Side-chain swaps in a minibinder against a transposase IS200-like domain-containing protein

Our target was a transposase IS200-like domain-containing protein, modelled with this sequence: MEYQTNSHCKHLIALHLILVVKYRKQLLFGDMGEFVKQAVLDISDSSDFSVEEIEVDKDHIHILLMISPRYTIGQHVRRIKQQTNKLIWKRYPSLKKQFWIENTFWSDGYFVCSVGNASADTIRKYIKEKG

The starting binder, 94 residues long, was this: MYKERLLAVLRNKSLTSEEAYKKLVEILKEAHDSGVSFEELTEIINEVIKEVPSIANDFDENSLNPEDRRMFAVWLLKEMLRDAIRVLKKYLSQ

In silico complex, binder last:
Amino acid sequence: MEYQTNSHCKHLIALHLILVVKYRKQLLFGDMGEFVKQAVLDISDSSDFSVEEIEVDKDHIHILLMISPRYTIGQHVRRIKQQTNKLIWKRYPSLKKQFWIENTFWSDGYFVCSVGNASADTIRKYIKEKG
Amino acid sequence: MYKERLLAVLRNKSLTSEEAYKKLVEILKEAHDSGVSFEELTEIINEVIKEVPSIANDFDENSLNPEDRRMFAVWLLKEMLRDAIRVLKKYLSQ
């Protein structure tokens, strides 16, 4: 993972983001899995985040997401969900029938955890030694 | 009891996530059709959620360290339960 810079900040904000297909549908494999991964990558090209790694597993997608401090995690997730949803419905219009209650491909929630180059224990030891 | 039937679904490792989700909704709908209110169903779901940490240890997600893997598994099962009751409410309000 590489540090990034904006006008006032050098940052490494890496997140492991997991999105789950609504109703736990097992759709993310084969051609559809590849399409959805490419959709996320295409969205990143015009977004204030980048994708380091991406992988699907039938009912969920894993994204190693690099963000800047300009936007919140929730803003990035909302953009990814909304834009992939538009692309998925455009590419697979008949799939909407399986989402009859709610016209959203992704479940409401998301799982996210931070990822860094140094562990918390390493940082604690360094700080305690300085203090 | 409906709580034990919901737990049995979550413990059944031969089910895909989609199969488990469908069975959860079926159980909740059966309970509602038998006169269990949504308030009571929510209480049952909250009781099942308390058991989720003991159920979630078999999640196979190698991309996460062991602690994050457990937290994801717990989160996923809890979200499945919340989704099931939320979807049932919307279905019946149409």
């Amino acid at each position: 993972m590489e540090y990034q810079t904006n006008s006032h900040c050098k940052h490494l904000i890496a997140l492991h983001l997991i999105l789950v297909v609504k109703y736990r549908k097992q759709l993310l494999f084969g051609d559809m899995g590849e399409f959805v991964k490419q959709a996320v990558l295409d969205i990143s090209d015009s977004s204030d985040f980048s994708v380091e790694e991406i992988e699907v597993d039938k009912d969920h997608i894993h994204i190693l997401l690099m963000i800047s401090p300009r936007y919140t995690i929730g803003q990035h997730v909302r953009r990814i969900k909304q834009q992939t949803n538009k692309l998925i419905w455009k590419r697979y219009p008949s799939l909407k029938k399986q989402f009859w209650i709610e016209n959203t491909f992704w479940s409401d929630g998301y799982f996210v955890c931070s990822v860094g180059n140094a562990s918390a224990d390493t940082i604690r030891k360094y700080i305690k030694e300085k203090g | 009891m409906y709580k034990e039937r919901l737990l049995a679904v979550l413990r059944n490792k031969s089910l895909t996530s989609e199969e488990a989700y469908k069975k959860l909704v079926e159980i909740l709908k059966e309970a509602h059709d038998s006169g269990v209110s949504f308030e009571e169903l929510t209480e049952i779901i909250n009781e099942v959620i308390k058991e989720v940490p003991s159920i979630a240890n078999d999640f196979d997600e190698n991309s996460l360290n062991p602690e994050d893997r457990r937290m994801f598994a717990v989160w996923l099962l809890k979200e499945m339960l919340r989704d099931a009751i939320r979807v049932l409410k919307k279905y019946l309000s149409q």

Every structure and outcome here was computed, so these are predictions of binding and nothing was measured.

The site combined strands and loops. The target's strands offered I18, V20 and F111, covered by the binder's M71, F72, W75 and L76 on helix 4. The target's loops presented Y23, R24 and K25 to helix 2, and W100, I101 and E102 to the far end of helix 4. Each trial made one or more swaps in the best design so far, which we will call the template.

Trial 1, V25F+F72Y, left predicted binding essentially unchanged. Position 25, on helix 2, made no lasting contact with the target in either form. At 72, tyrosine lay against the target's I18 and F111 just as phenylalanine had, suggesting that there was room for a hydroxyl on the ring. The starting design remained the template.

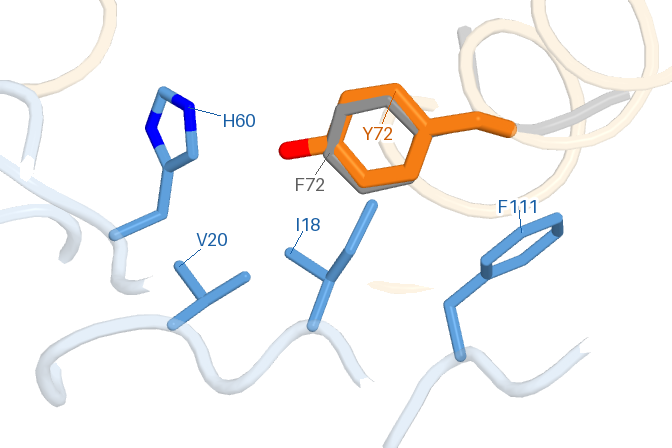
F72Y is shown with the old side chain in gray, the new one in orange, and target residues I18, V20, H60 and F111 in blue. Each close-up shows one of several predicted models, with close polar atoms joined by dashes; the discussion ignores those that don't recur across predictions.

In trial 2, R86K on helix 4 was predicted to be tolerated. Arginine had formed salt bridges with the target's E102 and D108. Lysine kept the bridge to D108 and still sat near the target's like-charged K22. The link to E102 seemed dispensable, but with nothing gained, the swap was not kept.

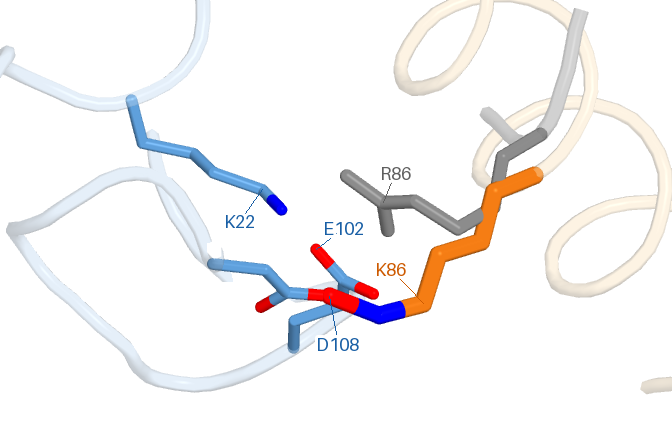
R86K is shown with target residues K22, E102 and D108.

Trial 3, M80Q on the same helix, came out level in the prediction. Methionine had rested against the target's R24, and glutamine hydrogen-bonded to it instead. A flexible side chain of similar length apparently served equally well, and the template stood.

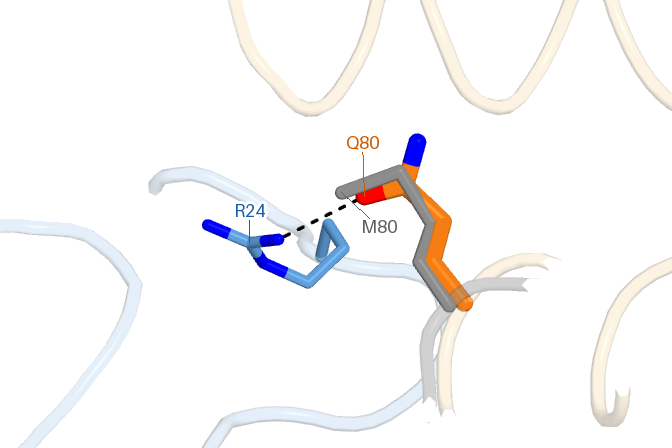
M80Q appears beside the target's R24.

With L64I, trial 4, predicted binding was reduced. Leucine, in a binder loop, had leaned on the target's H16. The variant could not be placed reliably on the target, so its contacts offered no explanation. Leucine stayed.

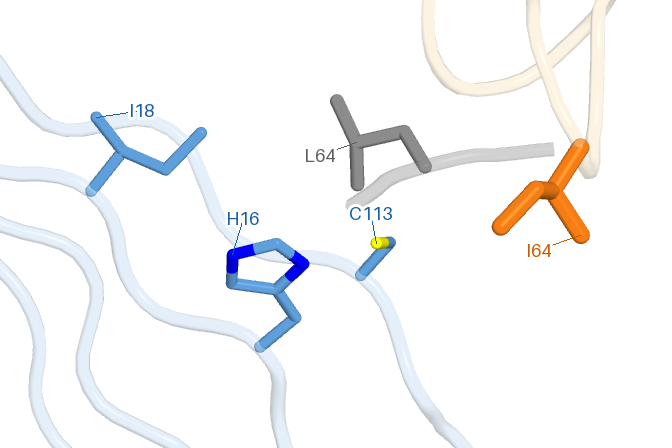
L64I is overlaid on the template's pose, with target residues H16, I18 and C113.

Trial 5, L76F on helix 4, came out far ahead in the prediction. Both side chains touched the target's V20 and R24, but the broader ring probably filled the space better, and an aromatic face can pair well with arginine. On helix 2, the binder's S17 and E18 also gained contacts with the target's Q26. This variant became the template.

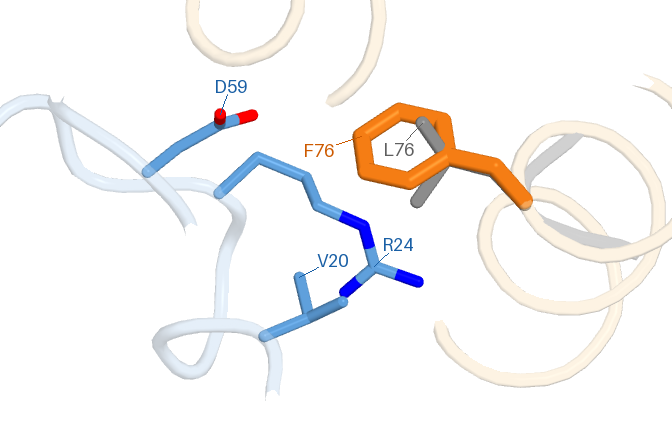
L76F is shown among target residues V20, R24 and D59.

Trial 6 changed the same position with F76S, and the predicted effect was strongly negative. Serine made a backbone hydrogen bond to the target's R24 but gave up the packing against both V20 and R24. New contacts farther along the helix did not compensate. The series of serine, leucine and phenylalanine suggested that this spot rewarded nonpolar bulk, and F76 was retained.

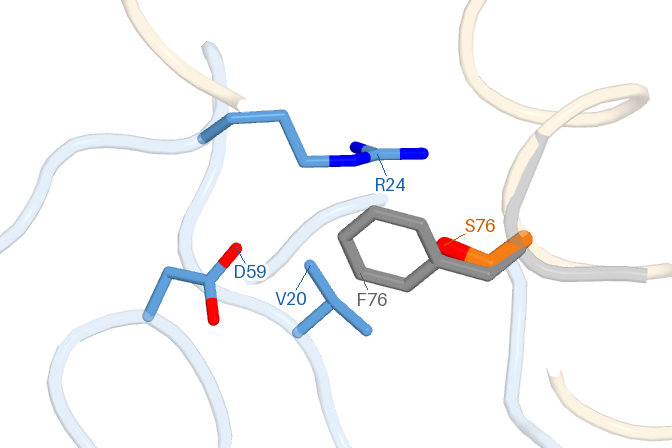
F76S is shown among target residues V20, R24 and D59.

E79R, in trial 7, was predicted to be damaging. This helix 4 glutamate had only grazed the target's R24 and D108, and arginine likewise brushed them and S107. Putting a positive charge near R24 may have been the cost, though such faint contacts could not settle it. The swap was dropped.

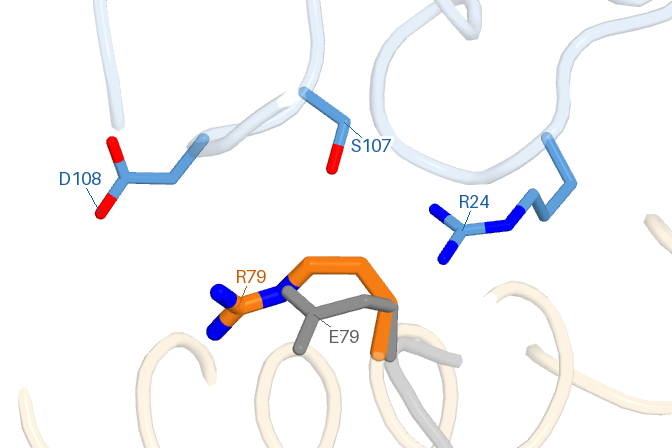
E79R appears with target residues R24, S107 and D108.

Trial 8, M80Y, fell far behind in the prediction and was discarded. Tyrosine still lay against the target's R24, but the binder's E18 lost its packing on the target's R24 and Q26. Since glutamine had been tolerated here, the likely trouble was a bulky, rigid ring disturbing the fit around that loop.

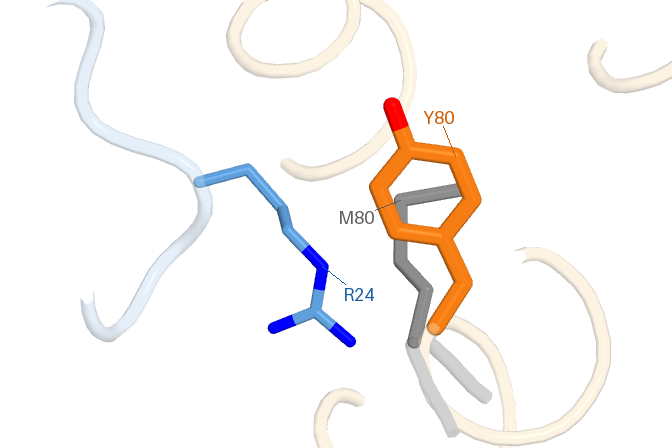
M80Y appears beside the target's R24.

Trial 9 combined F72N+R86K, and predicted binding was greatly reduced. Asparagine still reached the target's I18 but lost F111. Position 86, by now only skimming the target's E102 and D108, had no regular contact as lysine. Because R86K alone had been tolerated in the earlier template, losing the ring at 72 was the likelier cause. Neither swap went forward.

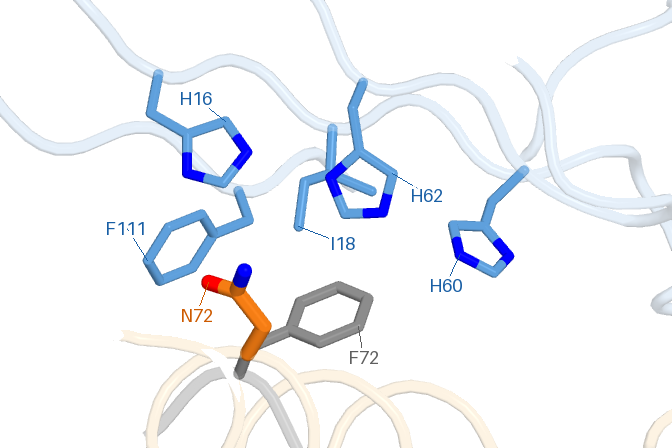
F72N is shown with target residues H16, I18, H60, H62 and F111.

In trial 10, E79Y had a negative predicted effect. Where glutamate had hardly touched the target, tyrosine settled against its D108 and G109 and hydrogen-bonded to the G109 backbone. So added contact did not guarantee a better design. Like arginine, tyrosine removed a negative charge near the target's R24, which may explain both results. The template kept E79.

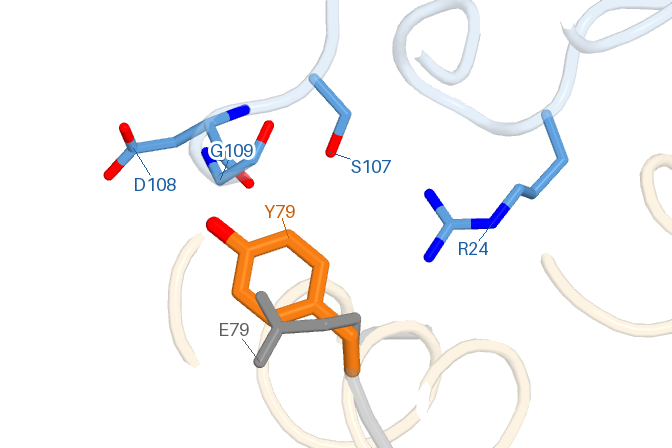
E79Y appears with target residues R24, S107, D108 and G109.

Trial 11, Y21M on helix 2, came out behind in the prediction. In this template the tyrosine spanned the target's Y23 and R24, whereas methionine reached only Y23. A flat ring was probably better at covering both neighbours, and it stayed.

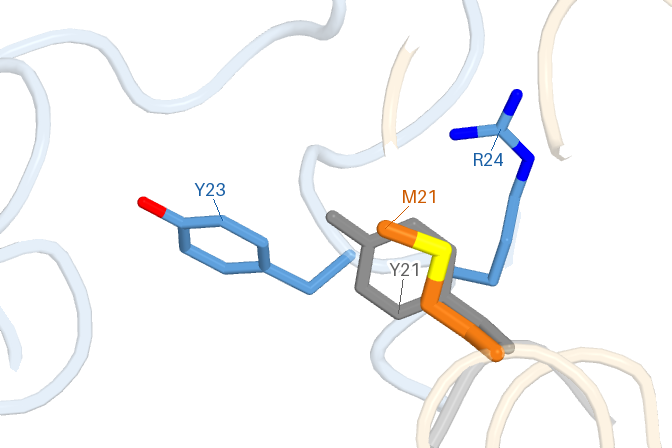
Y21M is shown against target residues Y23 and R24.

Trial 12, D68F near the start of helix 4, was predicted to be advantageous. Aspartate had merely skirted the target's F111 and C113. Phenylalanine nestled against both, as well as H16, I18 and Y126, while the binder's L64 shifted from the target's H16 to K125. A ring presumably suited this largely nonpolar patch better than a charged group, which is costly to bury. The swap joined L76F in the template.

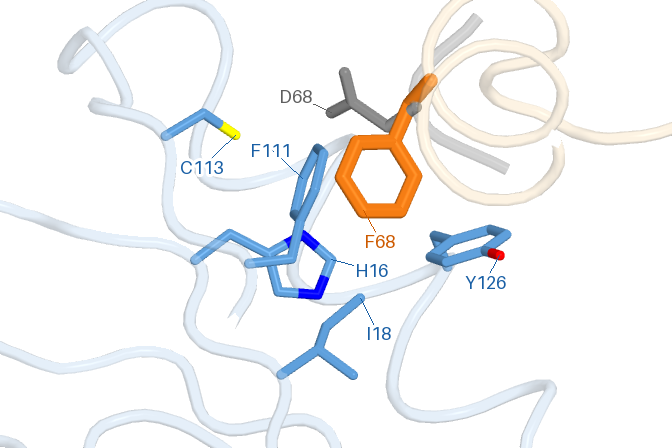
D68F is shown among target residues H16, I18, F111, C113 and Y126.

M71E+E79H, trial 13, was predicted to be severely damaging. Glutamate at 71 kept methionine's contact with the target's F111, but set a charge against a nonpolar ring. Histidine at 79 replaced glancing contacts with hydrogen bonds to the target's R24 and D108 backbone. Meanwhile the binder's F72 and W75 lost touch with the target's H60 and G109, respectively. Either swap could have been responsible, and both were set aside.

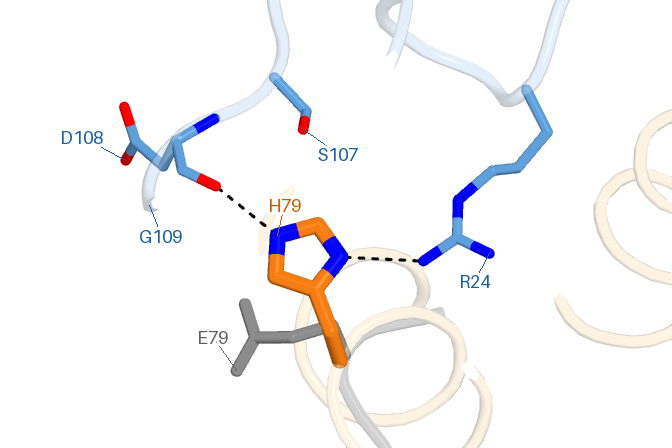
E79H appears with target residues R24, S107, D108 and G109.

With R69Q+V87D, trial 14, predicted binding was improved. These swaps sat toward opposite ends of helix 4. Arginine at 69 had been close to the target's positively charged K130, and neutral glutamine lay against the target's Y126 instead. At 87, aspartate largely gave up valine's packing on the target's Y23 and I101. Nearby, the binder's K90 gained a salt bridge to the target's D108, though it also approached the target's K22, and the binder's Q94 hydrogen-bonded to the I101 backbone. Relief of charge repulsion at 69 was a plausible reason, but neither swap was tested alone. Both entered the template.

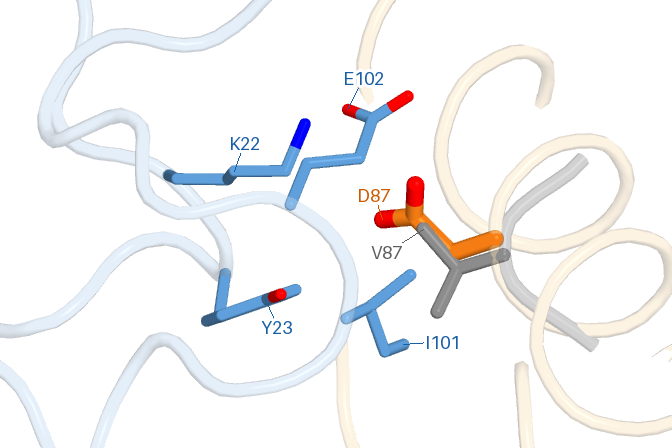
V87D is shown with target residues K22, Y23, I101 and E102.

Trial 15, K90Y late in helix 4, made little difference to predicted binding. Tyrosine kept the contact with the target's I101 and lost the salt bridges to E102 and D108, but it also removed a positive charge from beside the target's K22. Those effects may have cancelled, and the template was left alone.

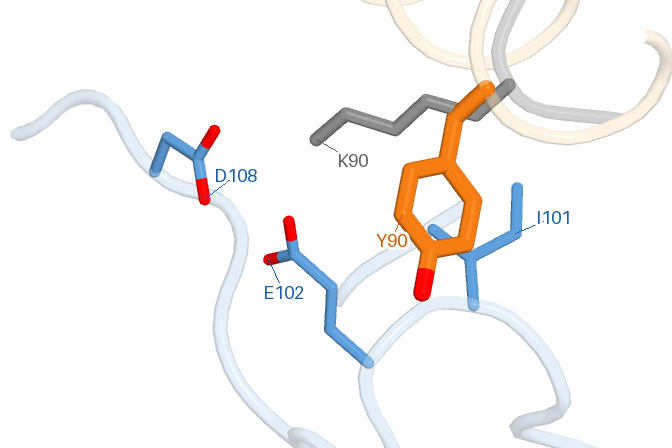
K90Y appears with target residues I101, E102 and D108.

In trial 16, Y21I sharply reduced predicted binding and was not adopted. Isoleucine held on to the target's R24 and lost Y23, the reverse of methionine, and the binder's F76 lost contact with the target's D59. Neither replacement spanned Y23 and R24, which again pointed to the value of the tyrosine ring.

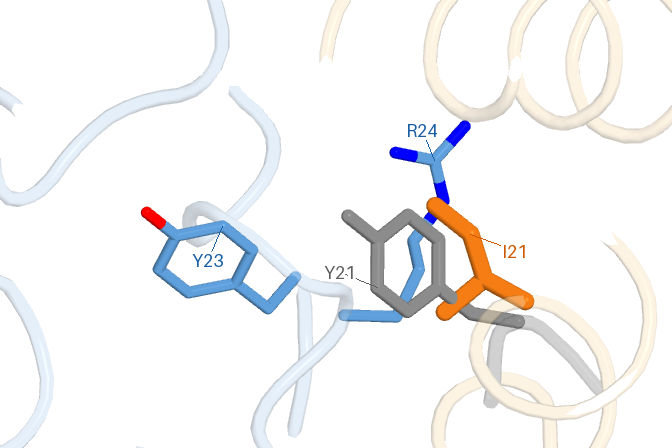
Y21I is shown against target residues Y23 and R24.

The best design overall carried D68F+R69Q+L76F+V87D and came out far ahead of the start in the prediction, with a confidently modelled interface. Its sequence was: MYKERLLAVLRNKSLTSEEAYKKLVEILKEAHDSGVSFEELTEIINEVIKEVPSIANDFDENSLNPEFQRMFAVWFLKEMLRDAIRDLKKYLSQ

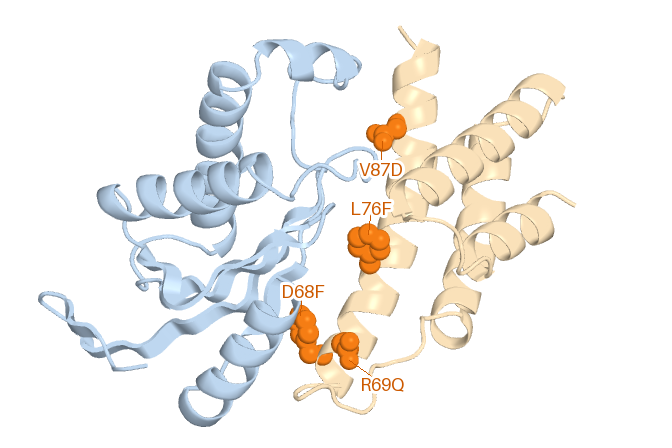
The whole final complex shows the target in pale blue and the binder in pale orange, with side chains that differ from the start as orange spheres.

So what did this target want from a binder? The predictions favored a row of aromatic side chains along helix 4: F68 on the patch around the target's F111 and Y126, a ring at 72 over the target's I18, and F76 against the target's V20 and R24. The binder's M71 and W75 completed that nonpolar face, although M71 was never changed alone and W75 was never changed at all. Around the target's Y23 and R24, the predictions favored tyrosine at binder position 21, glutamate at 79, and a flexible side chain such as methionine or glutamine at 80. At the edges, they preferred leucine to isoleucine at 64, and glutamine at 69 together with aspartate at 87, while 86 and 90 showed some latitude.

The changes to avoid, by these predictions, were small polar or charged residues on the nonpolar face, loss of the ring at 21, and bulky replacements at 79 or 80, even when they brought new hydrogen bonds.